Mutating a minibinder against an Arcobacteraceae lysozyme

The target is a lysozyme from Arcobacteraceae, possibly one domain of the full protein: MQYSINKQGLELIKHFEALKLEAYQDSVGIWTIGWGHTSRQDGTVYEGQVITQEEAEVLLKKDLIHFEARVKELVSVPINENQFSALVSFAFNIGIGNLKSSTLLKHLNLQDEFNASKEFVKWSKAGGTRLKGLVRRRVSERNLFCSFTRIIVEELAEDWKDNYLNI

The starting design is a minibinder of 63 residues: MKKKKIEIEITKVEKFIDEDGDKMLKVTVRVKEGGKYRREIFIIPLLEEIEDLEFMVKLLVEQ

Predicted complex (target, then binder):
Amino acid sequence: MQYSINKQGLELIKHFEALKLEAYQDSVGIWTIGWGHTSRQDGTVYEGQVITQEEAEVLLKKDLIHFEARVKELVSVPINENQFSALVSFAFNIGIGNLKSSTLLKHLNLQDEFNASKEFVKWSKAGGTRLKGLVRRRVSERNLFCSFTRIIVEELAEDWKDNYLNI
Amino acid sequence: MKKKKIEIEITKVEKFIDEDGDKMLKVTVRVKEGGKYRREIFIIPLLEEIEDLEFMVKLLVEQ
Repeated sequence: MQYSINKQGLELIKHFEALKLEAYQDSVGIWTIGWGHTSRQDGTVYEGQVITQEEAEVLLKKDLIHFEARVKELVSVPINENQFSALVSFAFNIGIGNLKSSTLLKHLNLQDEFNASKEFVKWSKAGGTRLKGLVRRRVSERNLFCSFTRIIVEELAEDWKDNYLNI
Repeated sequence: MKKKKIEIEITKVEKFIDEDGDKMLKVTVRVKEGGKYRREIFIIPLLEEIEDLEFMVKLLVEQ
């Protein structure tokens, strides 16, 4: 069992978080850079700071260590890498406290993965209003959580491209 | 490890409701890898935004 978020989980977070390579102040004046890295964490974000995308990725992985540890502590049943990574993405966005008290976690720790998966989309409101951006993120996290339920693969003949090119 | 060149095209998207009442997609994808083509089919919860669907399909194909 991997104890860190996998590539799929990192890409999911990056898909839904805005990347800022130049430091800015959020709506309450907190200096922020990268994928949501703030000066509250270690006081290192300052006006005029510029980072590379590679540096932003390092910051993201560093910020996630806490969430990875807390998710590992909260889950009491075996889960796969994608389930773990979906939960880390979820907790990163909604907070560890909300995950801890969630019906999602309750179902998961009873080995009820199906009903746990249905709980993601319920976490799509801010201030009592369902937000499209949160719905999109929760559905994508559910998809990652259930990624093993797929995939029918058919191999195509090498002459496929001749048919393709007739368009 | 160096990147494999993978080309992905969504060729068909069908909406349906599964036996539990959940809105789902059946997504047919053409994948070109190493000069060969394959078709992959995914059964996933509904994603309404094309950019999210394209992202998720890429994520699932590359796992």

The site combines helical target residues, including E11, L12, H15 and the stretch from R136 to C146, with a loop that runs on from R150. The binder lays its helix against the helical part, with F55 resting on the target's E11, L12 and H15, and E51 and D52 forming salt bridges to the target's R136. The binder's third strand follows the target loop and reaches R142 and N143.

Every structure and every effect on binding here is computed, a judgment of a predicted interface with no measurement behind it. Each design is made from the best so far, called the working design, and compared with it.

The first design tries L25A, and predicted binding rises sharply. Neither leucine nor alanine at this position in the binder's second strand keeps a contact with the target. Elsewhere, binder I44 now meets target F148, while binder L59 and Q63 reach target E11 and Q8. The smaller side chain may let the binder settle differently, but that is an inference. L25A enters the working design.

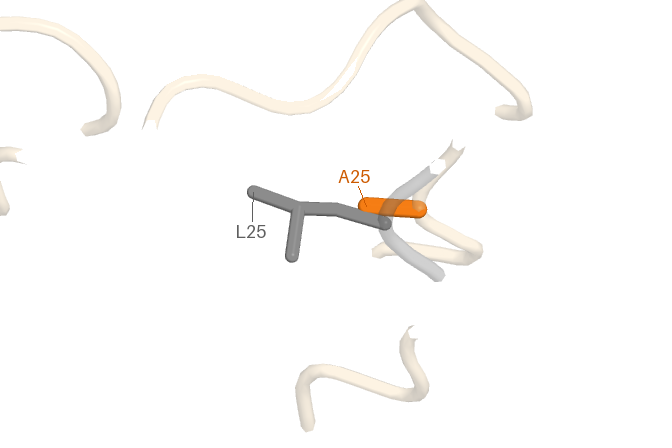
L25A, with the old side chain gray and the new one orange; target residues, blue in the close-ups, are too distant to be drawn here. These views use one predicted model apiece and draw its polar contacts as dashes; the text follows the consensus of the predictions, so the two can differ.

Carrying E9K and L60H, the binder is improved in predicted binding. Position 9, in the first strand, stays clear of the target. In the binder's helix, H60 keeps the leucine's backbone hydrogen bond to target R150, adds a hydrogen bond to N143 and lies against F148. A polar ring can do both jobs, but the gain cannot be assigned to either mutation alone. Both are kept.

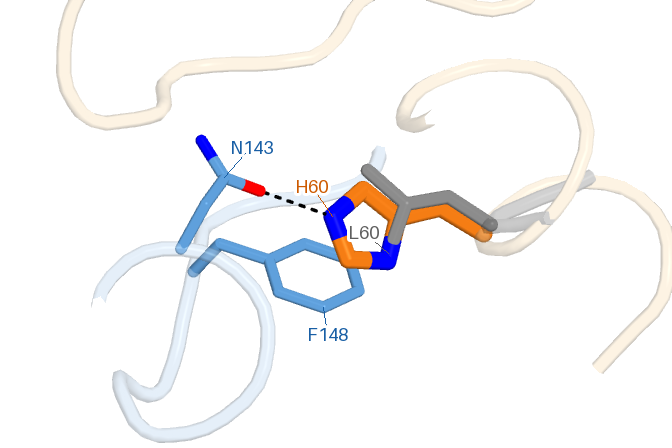
L60H with target residues N143 and F148.

In a word, the prediction for F55R is worse, and by a wide margin. The phenylalanine in the binder's helix covers target E11, L12 and H15; with arginine, the binder cannot be placed on the target with confidence. There are no reliable new contacts to examine, but a flexible, charged chain is plausibly a poor substitute for a flat ring over L12. F55 stays.

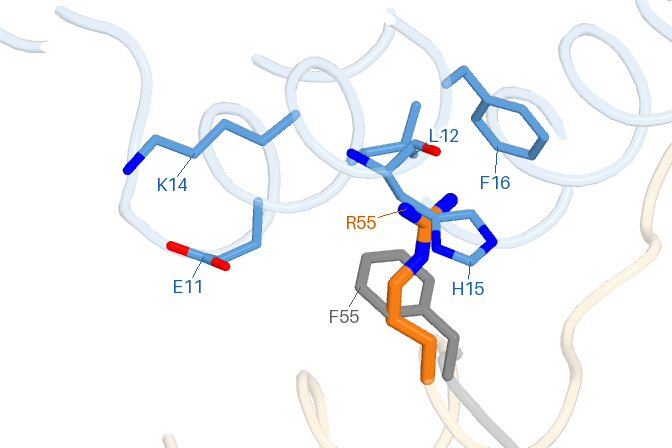
F55R laid onto the earlier design's pose, with target residues E11, L12, K14, H15 and F16.

The P45Y design is expected to bind more strongly. Proline, in the binder's third strand, touches target N143 and C146 and makes a backbone hydrogen bond to N143. Tyrosine preserves all of this and also reaches target R142, resting against it and forming a hydrogen bond. Its broad ring and polar tip seem well suited to an arginine neighbor. The working design takes Y45.

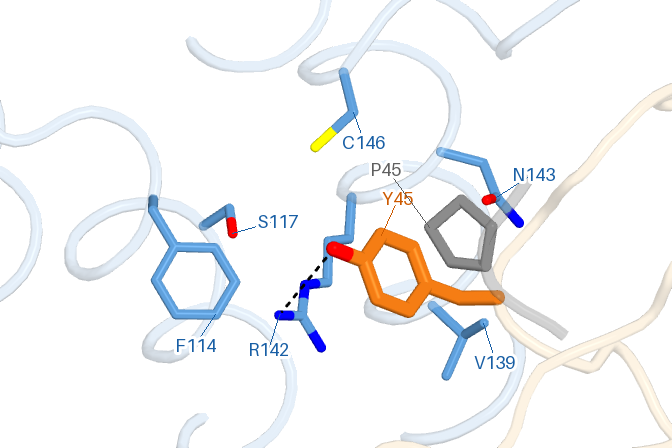
P45Y with target residues F114, S117, V139, R142, N143 and C146.

For I43E, the model reports essentially unaltered binding. Both residues at this third-strand position touch target I151 and form a backbone hydrogen bond with T149. The backbone bond needs no particular side chain, and the carbon stem of glutamate may stand in for isoleucine. The mutation is not kept.

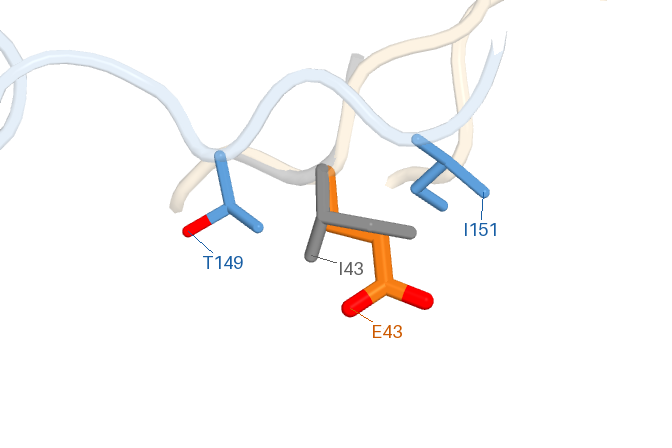
I43E with target residues T149 and I151.

Against the working design, Y37D with E40P loses heavily on predicted affinity. Both lie in the third strand. Y37 only grazes target E154 to L156, and D37 holds no contact. E40 has a salt bridge to target R150 and touches V153, whereas P40 meets I167 as the binder moves on the target. Binder R39 also loses its backbone pairing with target E154. Proline has no backbone NH and may disrupt the strand, although this design cannot separate the mutations. Both are dropped.

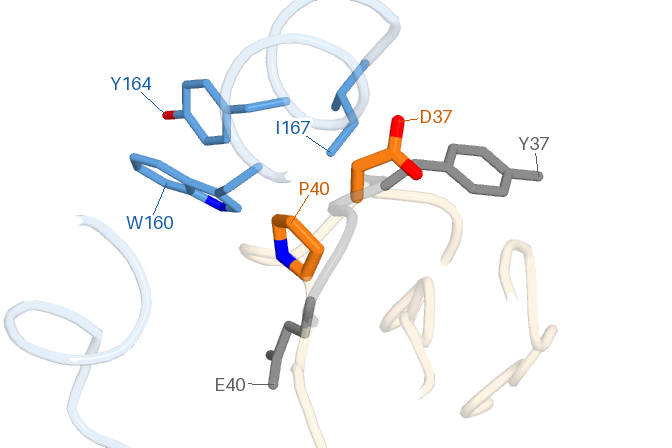
E40P and Y37D, with the old binder laid onto the new pose and target residues W160, Y164 and I167.

With L59N, predicted binding holds steady. Leucine in the binder's helix leans on target Q8 and E11. Asparagine gives up E11 but stays against Q8 and hydrogen-bonds to its backbone. Among these polar neighbors, the new bond may offset the lost nonpolar contact. The working design retains L59.

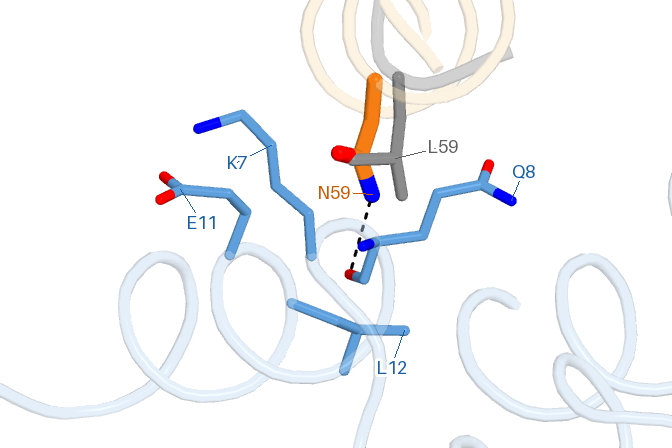
L59N with target residues K7, Q8, E11 and L12.

Carrying G35N, I50E and H60L, the binder improves in modelled binding. Loop position 35 and helix position 50 have no lasting contact with the target before or after. Restoring L60 trades the histidine's contact with target F148 for a glancing one with R150. The contacts do not explain the gain, though they show that H60 is dispensable in this setting. All three mutations are carried forward.

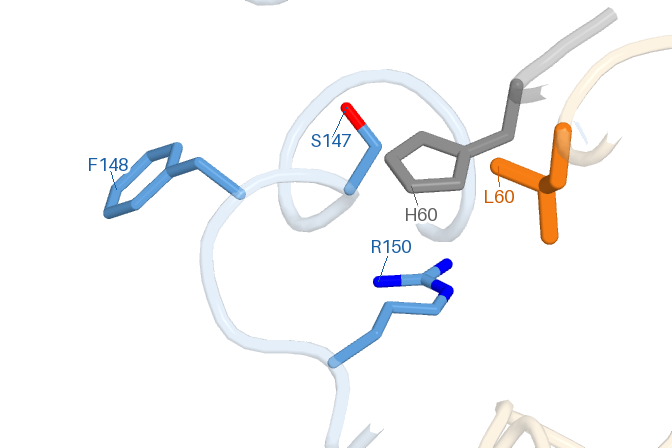
H60L with target residues S147, F148 and R150.

The predicted effect of E7K with N35G is, in a word, neutral. Neither binder position, one in the first strand and one in a loop, engages the target in either form. Restoring glycine at no apparent cost hints that N35 was not the main source of the preceding gain, unless E7K masks a loss. Neither mutation is kept.

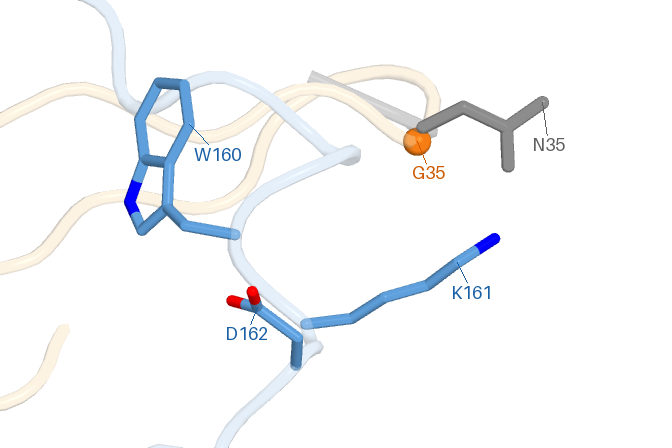
N35G with target residues W160, K161 and D162.

The design with K32A, I43V and F55H is expected to bind about as strongly as the working design. Position 32, in the second strand, is out of contact either way. V43 loses the isoleucine's contact with target I151 and just brushes F148. H55 still covers target E11 and H15, though no longer L12. Set beside F55R, this suggests that a flat ring matters at 55, even a fairly polar one. The working design is unchanged.

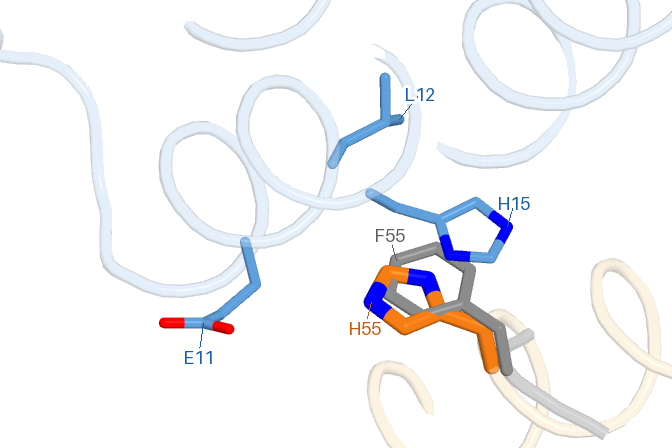
F55H with target residues E11, L12 and H15.

For N35K with Y45I, the model reports greatly impaired binding. Position 35 remains out of contact. Isoleucine at 45 only skims target N143, giving up the tyrosine's hydrogen bonds and its contacts with R142 and C146. The binder shifts, and its F42 and L47 leave target R150 and V139. The short, branched side chain is the likelier cause, though it is not tested alone. Both mutations are discarded.

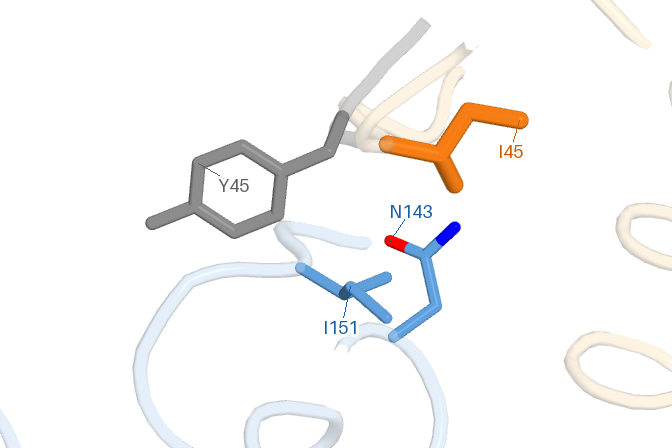
Y45I, with the old binder laid onto the new pose and target residues N143 and I151.

Against the working design, E40M ties on predicted affinity. By this stage binder E40 rests on target I152 without its earlier salt bridge to R150. Methionine makes only light contact with target V153 to E155, and binder F42 loses its contact with R150. Position 40 evidently does not need a negative charge here. E40 is retained.

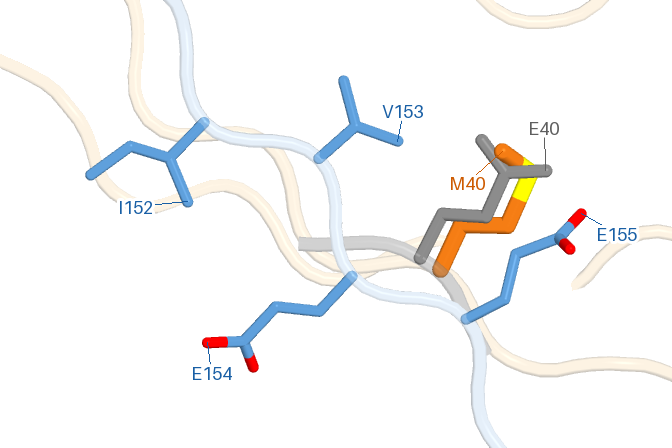
E40M with target residues I152, V153, E154 and E155.

With Y45E, predicted binding drops. Glutamate keeps the backbone hydrogen bond to target N143, forms a salt bridge with R142 and touches V139. It loses the ring's close fit against R142, N143 and C146. Pairing with the arginine's charge apparently does not repay that lost surface, and Y45 stays.

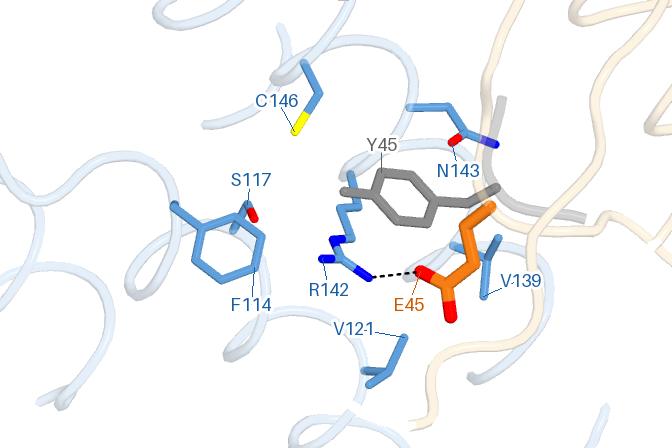
Y45E with target residues F114, S117, V121, V139, R142, N143 and C146.

Carrying Y45P, the binder is severely impaired in predicted binding. Proline still touches target R142 and N143 and keeps the backbone bond to N143, but the hydrogen bond to R142 and the contact with C146 disappear. This reversal agrees with the earlier gain from P45Y. Across the residues tried at 45, a polar link to R142 appears to help, and that link combined with a broad ring appears to help most. The mutation is dropped.

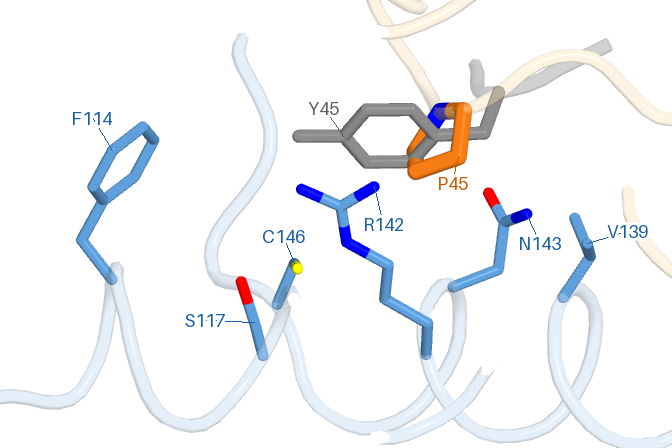
Y45P with target residues F114, S117, V139, R142, N143 and C146.

R39Q comes out neutral in the prediction. In the working design, this third-strand arginine only grazes target V153 to E155. Glutamine forms a backbone hydrogen bond with V153, with no net benefit. The positive charge seems to contribute little despite the nearby target glutamates. R39 is retained.

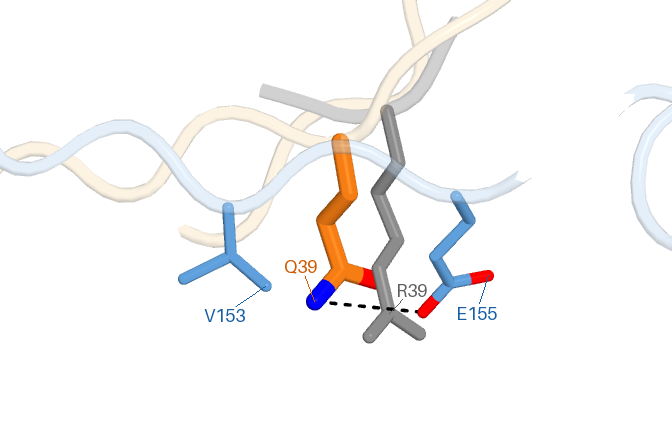
R39Q with target residues V153 and E155.

The Y37D design is expected to bind about as strongly as the working design. Binder Y37 now lies against target D162, and aspartate swaps this for faint contact with L156 and A157. That tolerance points to E40P as the cause of the earlier loss with Y37D and E40P, although the background has changed and the proline is never tested alone. Y37 stays.

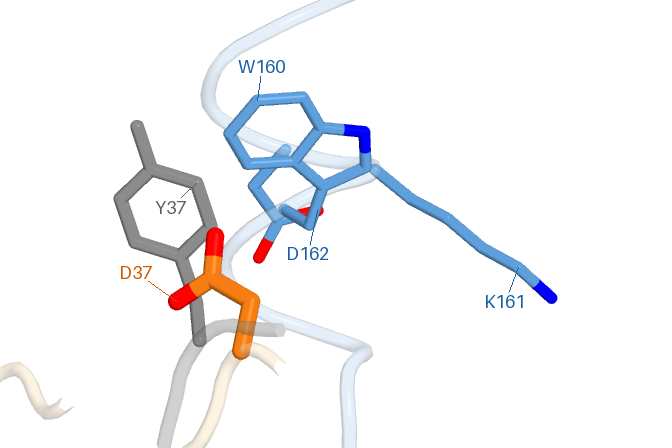
Y37D with target residues W160, K161 and D162.

The best design overall is the one reached with G35N, I50E and H60L. It differs from the start by E9K, L25A, G35N, P45Y and I50E, has a confidently modelled interface, and is predicted to bind far better: MKKKKIEIKITKVEKFIDEDGDKMAKVTVRVKEGNKYRREIFIIYLLEEEEDLEFMVKLLVEQ

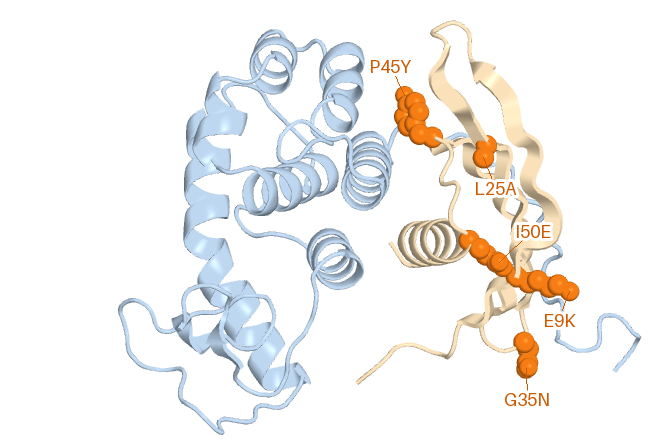
The final complex, with the target pale blue, the binder pale orange and the side chains that differ from the start as orange spheres.

For this target, the predictions favor a ring at each of two binder positions. At 45, they prefer tyrosine, which spreads over target R142, N143 and C146 and hydrogen-bonds to R142. At 55, they favor phenylalanine over target E11, L12 and H15, with histidine tolerated alongside other mutations. Around these sit the binder's acidic D22, paired with target R142, and E51 and D52, paired with R136, while its nonpolar L47 and M56 cover target V139, S140 and N143. These supporting residues are never mutated, so their importance is inferred from contacts alone.

The predictions also favor alanine over leucine at binder position 25, despite its lack of target contact, and they allow varied side chains at 37, 39, 43 and 59, as well as methionine at 40. They argue against arginine at 55, against proline or glutamate at 45, and, less certainly, against isoleucine at 45 and proline at 40.